# Fitting a helical minibinder to CheW

The site on the chemotaxis protein CheW from Chroococcales poses a problem of mixed chemistry. Hydrophobic side chains from its strands, helices and loops lie among charged groups and exposed backbone. A binder has to cover the oily surface without crowding it or stranding polar atoms away from water.

Target sequence: MDTFTTNESSEISNINFIASKSPKSLSKFLLFQVGKLSLALSVDLIQKVINYTPVFGSGLGAFGVAHIGDQEITVIDLHQQFFKISQTMNPGQKGYLILVSSTMGETFALWVAQTPTLIDVALSQIRVLPDSYRRSDTLGAASHVMLISHETETMTVFILDVNRLVGNR

Starting 84-residue minibinder: SLEEAKEKLEEIKEEFLEKVEEGATEEDFEEFLEKLSKKLAEFLEEVKDDDEEERVEKREELIALAAKIIFEAYMASGMYEEFQ

The binder meets the target mainly through helix 3, with help from helix 2 and a loop near its C-terminus. Each step makes one mutation in the baseline, the best design so far. All structures and judgments of binding here come from computation, not experiment.

## Step 1: A67L

A67L leaves computed binding about level. In helix 3, alanine touches only target F158, while leucine also reaches L37 and L139. Binder E82 and F83 pick up contacts with target R127 and I126, respectively. The larger side chain fits, but the added contacts bring no clear benefit, so alanine stays.

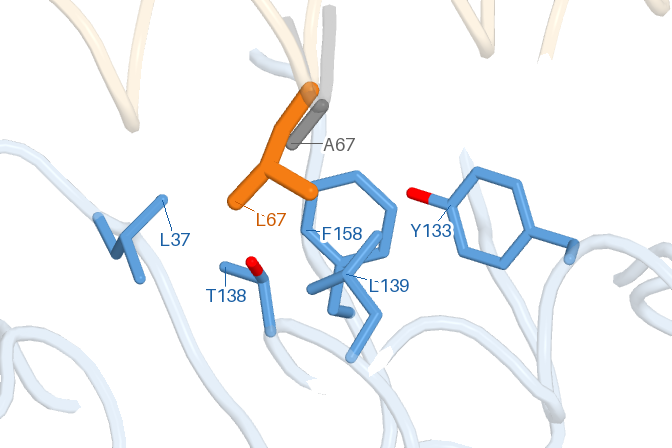
A67L, with the old side chain in gray, the new one in orange, and target residues including L37, L139 and F158 in blue. Each close-up shows one of several predicted models, with close polar atoms joined by dashes; the description keeps to bonds found in a majority of the models.

## Step 2: Y74H

With Y74H, the modelled interface deteriorates. This helix 3 tyrosine lies against target P130 and hydrogen-bonds to the backbone of V128. The histidine variant cannot be placed reliably, so its contacts are unknown. Its shorter ring may be unable to serve both partners, and tyrosine is retained.

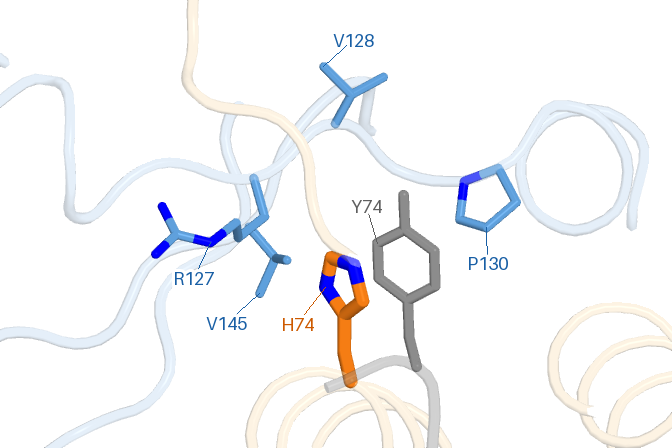
Y74H near target R127, V128, P130 and V145.

## Step 3: A67K

Predicted affinity hardly moves with A67K. Beyond alanine's contact with target F158, lysine touches L37, T138 and L139 and hydrogen-bonds to the backbone of the last two. Its own backbone bonds to target Y133. These bonds may only repay the cost of drawing a charge out of water. The baseline is unchanged.

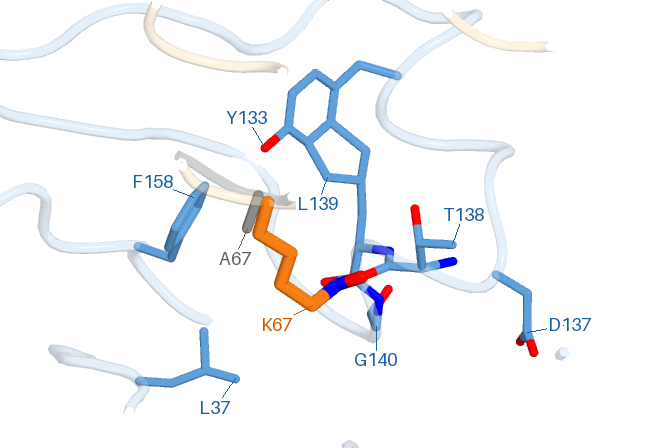
A67K among target L37, Y133, T138, L139 and F158.

## Step 4: E60M

E60M is far superior by the score and becomes the baseline. The helix 3 glutamate contacts target G35, H79 and F83, with a hydrogen bond to H79. Methionine gives up H79, keeps G35 and F83, and adds K36 and L37. A flexible, nonpolar chain probably suits this largely hydrophobic spot better than a carboxylate.

The whole binder also shifts. On helix 2, L33 moves from target S132 to P130, while S37 meets S132 and bonds to the Y133 backbone. Binder R59 lets go of target F83 and I85. Some of the gain may come from this new seating.

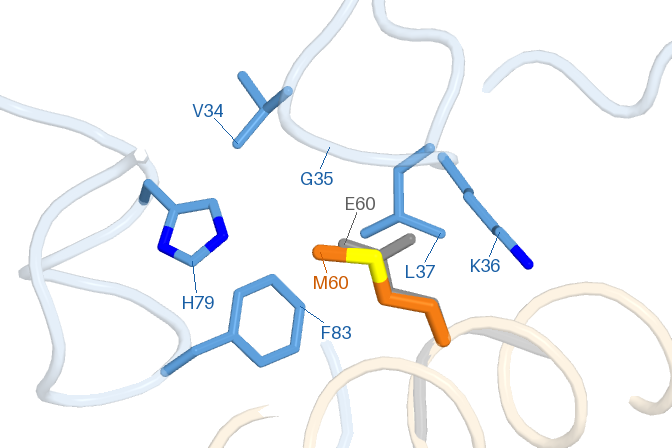
E60M near target G35, K36, L37, H79 and F83, with the old binder laid onto the new pose.

## Step 5: I70M

Computed binding goes down sharply with I70M. The helix 3 isoleucine rests on target P130 and Y133, whereas the methionine variant has no dependable placement. Both residues are hydrophobic, which suggests that isoleucine's compact shape matters against these two rings. The baseline keeps I70.

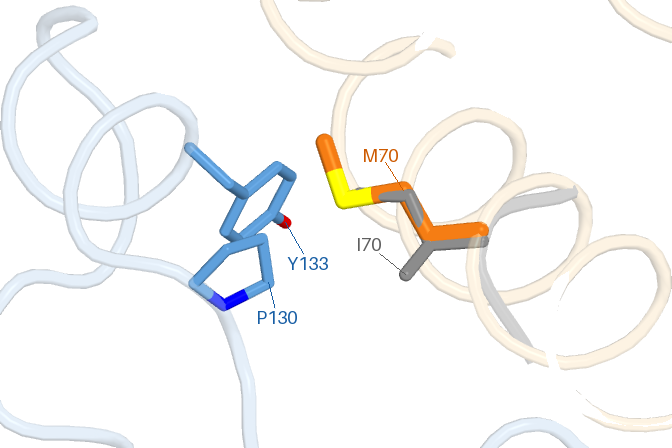
I70M beside target P130 and Y133, with the variant laid onto the earlier design's pose.

## Step 6: A67I

A67I brings a large decrease in predicted affinity and is discarded. Alanine now sits against target Y133 and F158, and the position of the isoleucine variant is too uncertain to read. Isoleucine branches next to the backbone and may crowd those rings. Leucine and lysine were tolerated here before the binder shifted, so either the branching or the new pose could explain the difference.

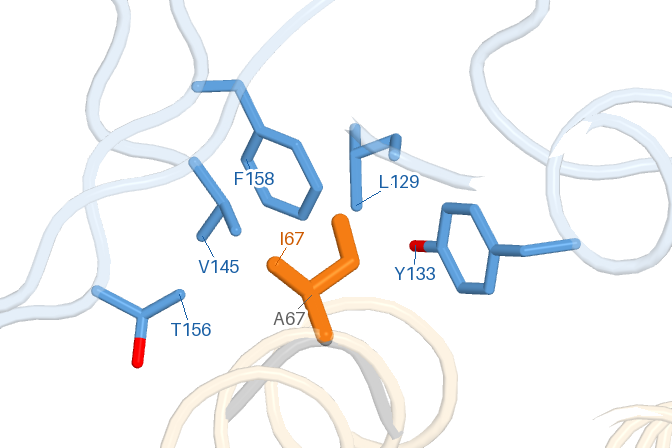
A67I near target Y133, V145 and F158, with the variant laid onto the earlier design's pose.

## Step 7: I63E

The modelled interface deteriorates severely with I63E. In the middle of helix 3, isoleucine contacts target T138, L139 and F158, and its backbone bonds to Y133. Glutamate retains only the T138 contact and adds a hydrogen bond to the L139 backbone. Binder E57 also loses its salt bridge with target K36. One polar bond seems poor compensation for placing a charge on hydrophobic surface, and I63 remains.

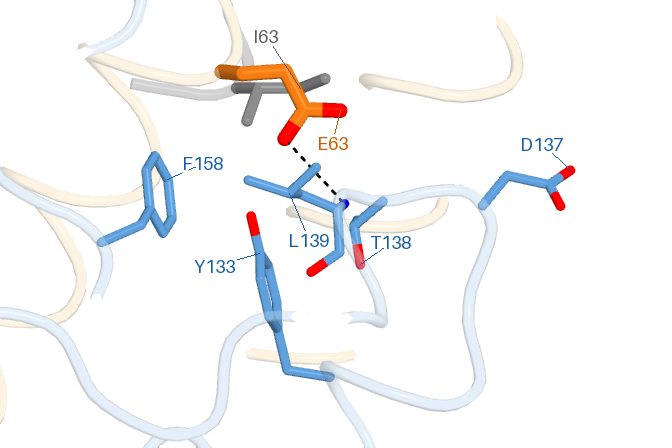
I63E among target Y133, T138, L139 and F158.

## Step 8: A64V

A64V is roughly equivalent to the baseline by the score and is not adopted. The helix 3 alanine only grazes target L37, T156 and F158. Valine settles against T156 and F158, but binder I63 loses F158 and binder R59 loses its bond to the target D137 backbone. The gains and losses appear to cancel.

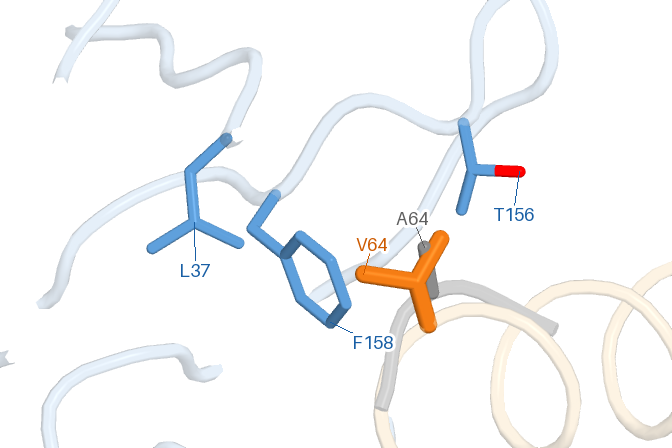
A64V facing target L37, T156 and F158.

## Step 9: E72M

Computed binding holds steady with E72M, so the glutamate stays. Either side chain at this helix 3 position merely brushes target L147. The substitution is the same as in step 4, but here methionine seems to have little surface to cover.

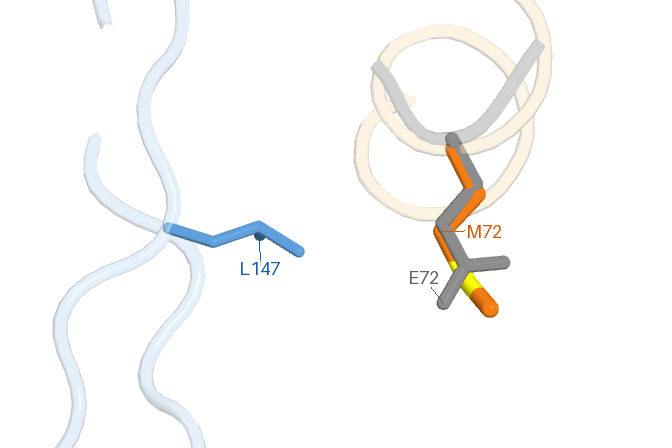
E72M near target L147.

## Step 10: V56D

With V56D, predicted affinity decreases steeply. Early in helix 3, valine lies against target F83 and I85. Aspartate keeps only F83, and binder M60 loses its contact with target G35. A short, charged side chain probably pays to shed water here and finds no partner in return. Valine is kept.

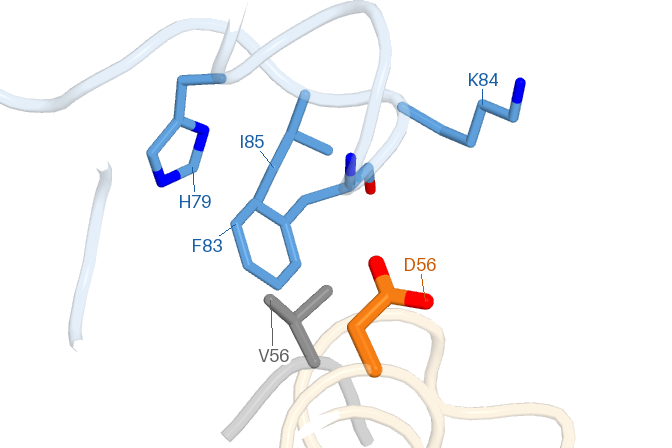
V56D near target H79, F83, K84 and I85.

## Step 11: F71Y

F71Y makes little difference to the modelled interface and is set aside. Both rings, projecting from helix 3, cover target Q125, R127, V145, M146 and L147. Tyrosine adds a hydrogen bond to the Q125 backbone, which may simply replace one that its hydroxyl would make with water.

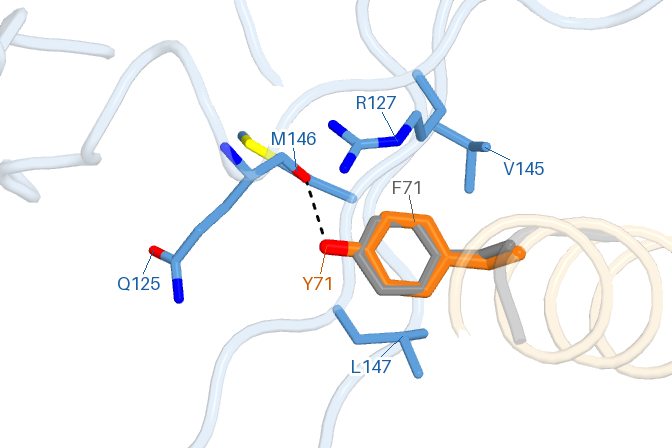
F71Y against target Q125, R127, V145, M146 and L147.

## Step 12: A64L

A64L is inferior by the score, and alanine is retained. Leucine makes full contact with target L37, T156 and F158, which alanine only skims. However, binder I63 loses target F158, binder E61 loses its salt bridge with K36, and binder Y80 leaves R127. Since valine was tolerated, leucine's extra bulk may be enough to unsettle the fit.

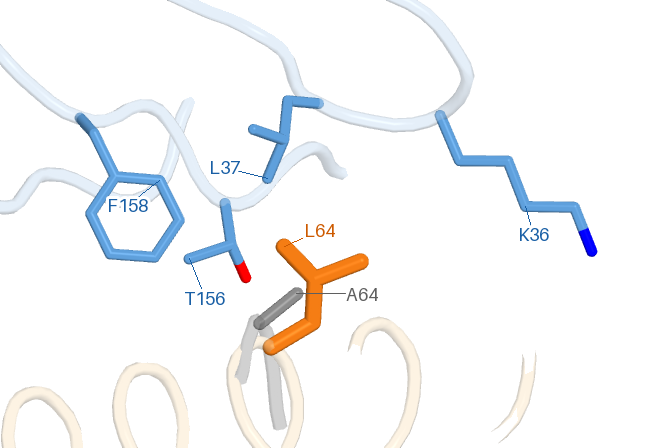
A64L near target K36, L37, T156 and F158.

## Step 13: I63L

Predicted affinity is essentially unchanged by I63L. Leucine preserves the contacts with target T138 and L139 and the backbone bond to Y133, while trading F158 for target F83. Elsewhere, binder E34 gains a salt bridge with target R135, and binder R59 loses its bond to D137. Together with step 7, this suggests that hydrophobicity matters more here than exact shape. I63 stays.

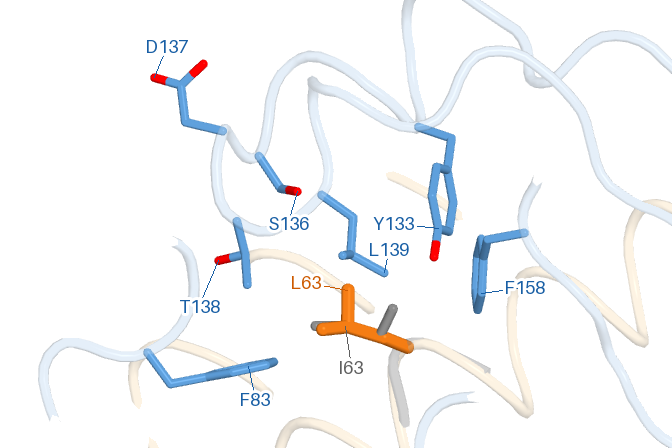
I63L among target F83, Y133, T138, L139 and F158.

## Step 14: E52D

E52D leaves computed binding much as it was and is not carried forward. Both acids touch target I85 from the start of helix 3. Binder R55 and R59 gain bonds to the target backbone at F83 and F82, respectively, while binder E57 and E61 lose their salt bridges with target K36. These polar contacts appear to be exchangeable at little net cost.

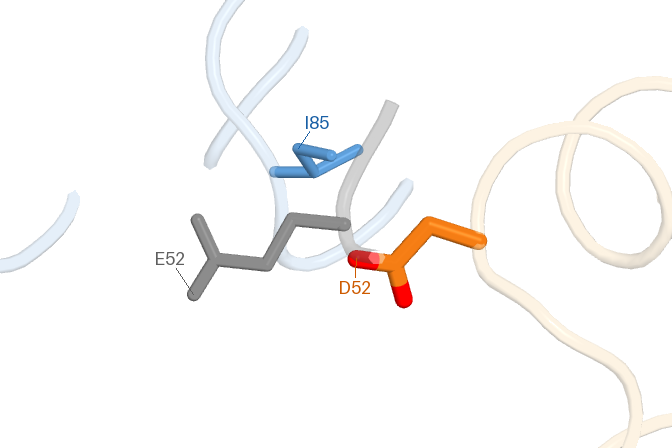
E52D beside target I85.

## Step 15: E34Y

The modelled interface is about the same with E34Y, and the baseline stands. The helix 2 glutamate has only a glancing contact with target S132, and tyrosine finds no lasting partner. Binder Y80 also loses target R127. An aromatic ring seems to offer little this far toward the rim.

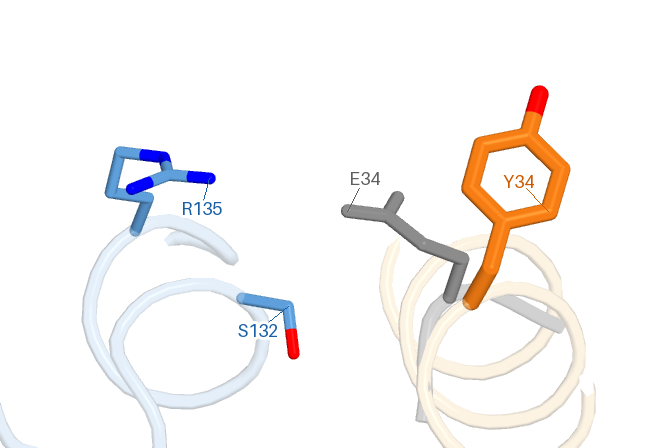
E34Y near target S132 and R135.

## Step 16: M75E

Predicted affinity increases with M75E, which becomes the baseline. Near the end of helix 3, methionine makes only light contact with target Q125 and R127. Glutamate forms a salt bridge with R127, although binder F71 loses Q125. The charge pairing is the likely source of the gain, replacing a hydrophobic side chain that had little to cover.

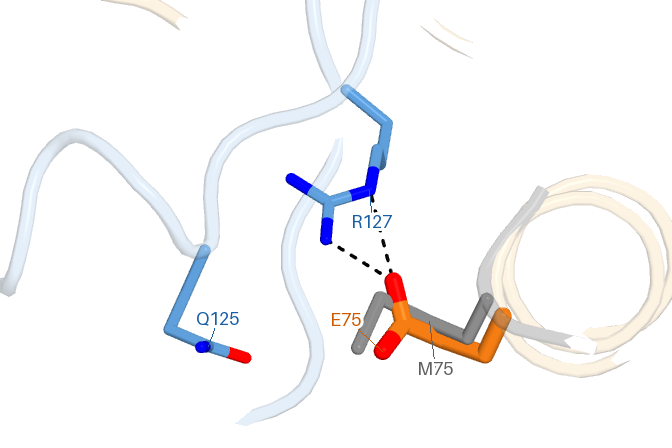
M75E near target Q125 and R127.

## The resulting design

The best design carries E60M and M75E. It is far superior to the start by the score, and its interface is predicted with confidence.

Final sequence: SLEEAKEKLEEIKEEFLEKVEEGATEEDFEEFLEKLSKKLAEFLEEVKDDDEEERVEKRMELIALAAKIIFEAYEASGMYEEFQ

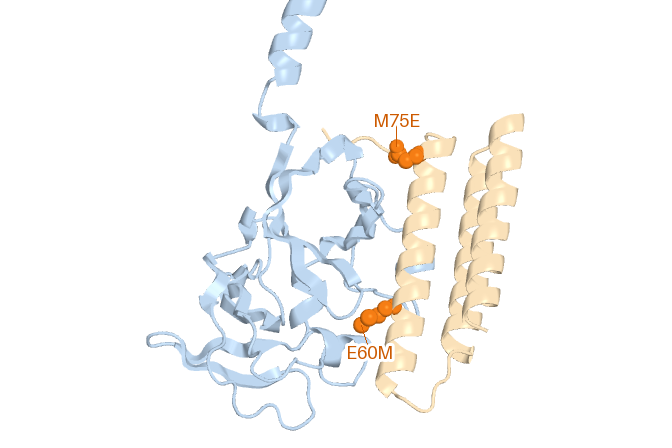
The final complex, with the target in pale blue, the binder in pale orange, and the side chains that differ from the start as orange spheres.

## What this target wants from a binder

The predictions favor a hydrophobic stripe along helix 3. Binder V56 covers target F83 and I85, M60 spans target G35 to L37 and F83, and I63 meets target F83, T138 and F158. Acidic side chains fare much worse at all three positions, while leucine is an acceptable substitute at 63.

Further along, shape appears to count. The predictions favor alanine or valine at binder 64, alanine at 67 in the final pose, and isoleucine at 70 against target P130 and Y133. Phenylalanine or tyrosine at binder 71 covers the target strand from V145 to L147, and binder Y74 reaches the V128 backbone. The substitutions to avoid are leucine at 64, isoleucine at 67, methionine at 70 and histidine at 74.

Charge is favored where it has a ready partner, as binder E75 does in target R127. Binder E57 and E61 also pair with target K36, though those bridges seem replaceable. The changes tried at peripheral binder positions 34, 52 and 72 have little effect. Overall, the predictions favor well-fitted nonpolar side chains through the core and an acid facing R127, and extra contacts alone do not ensure better computed binding.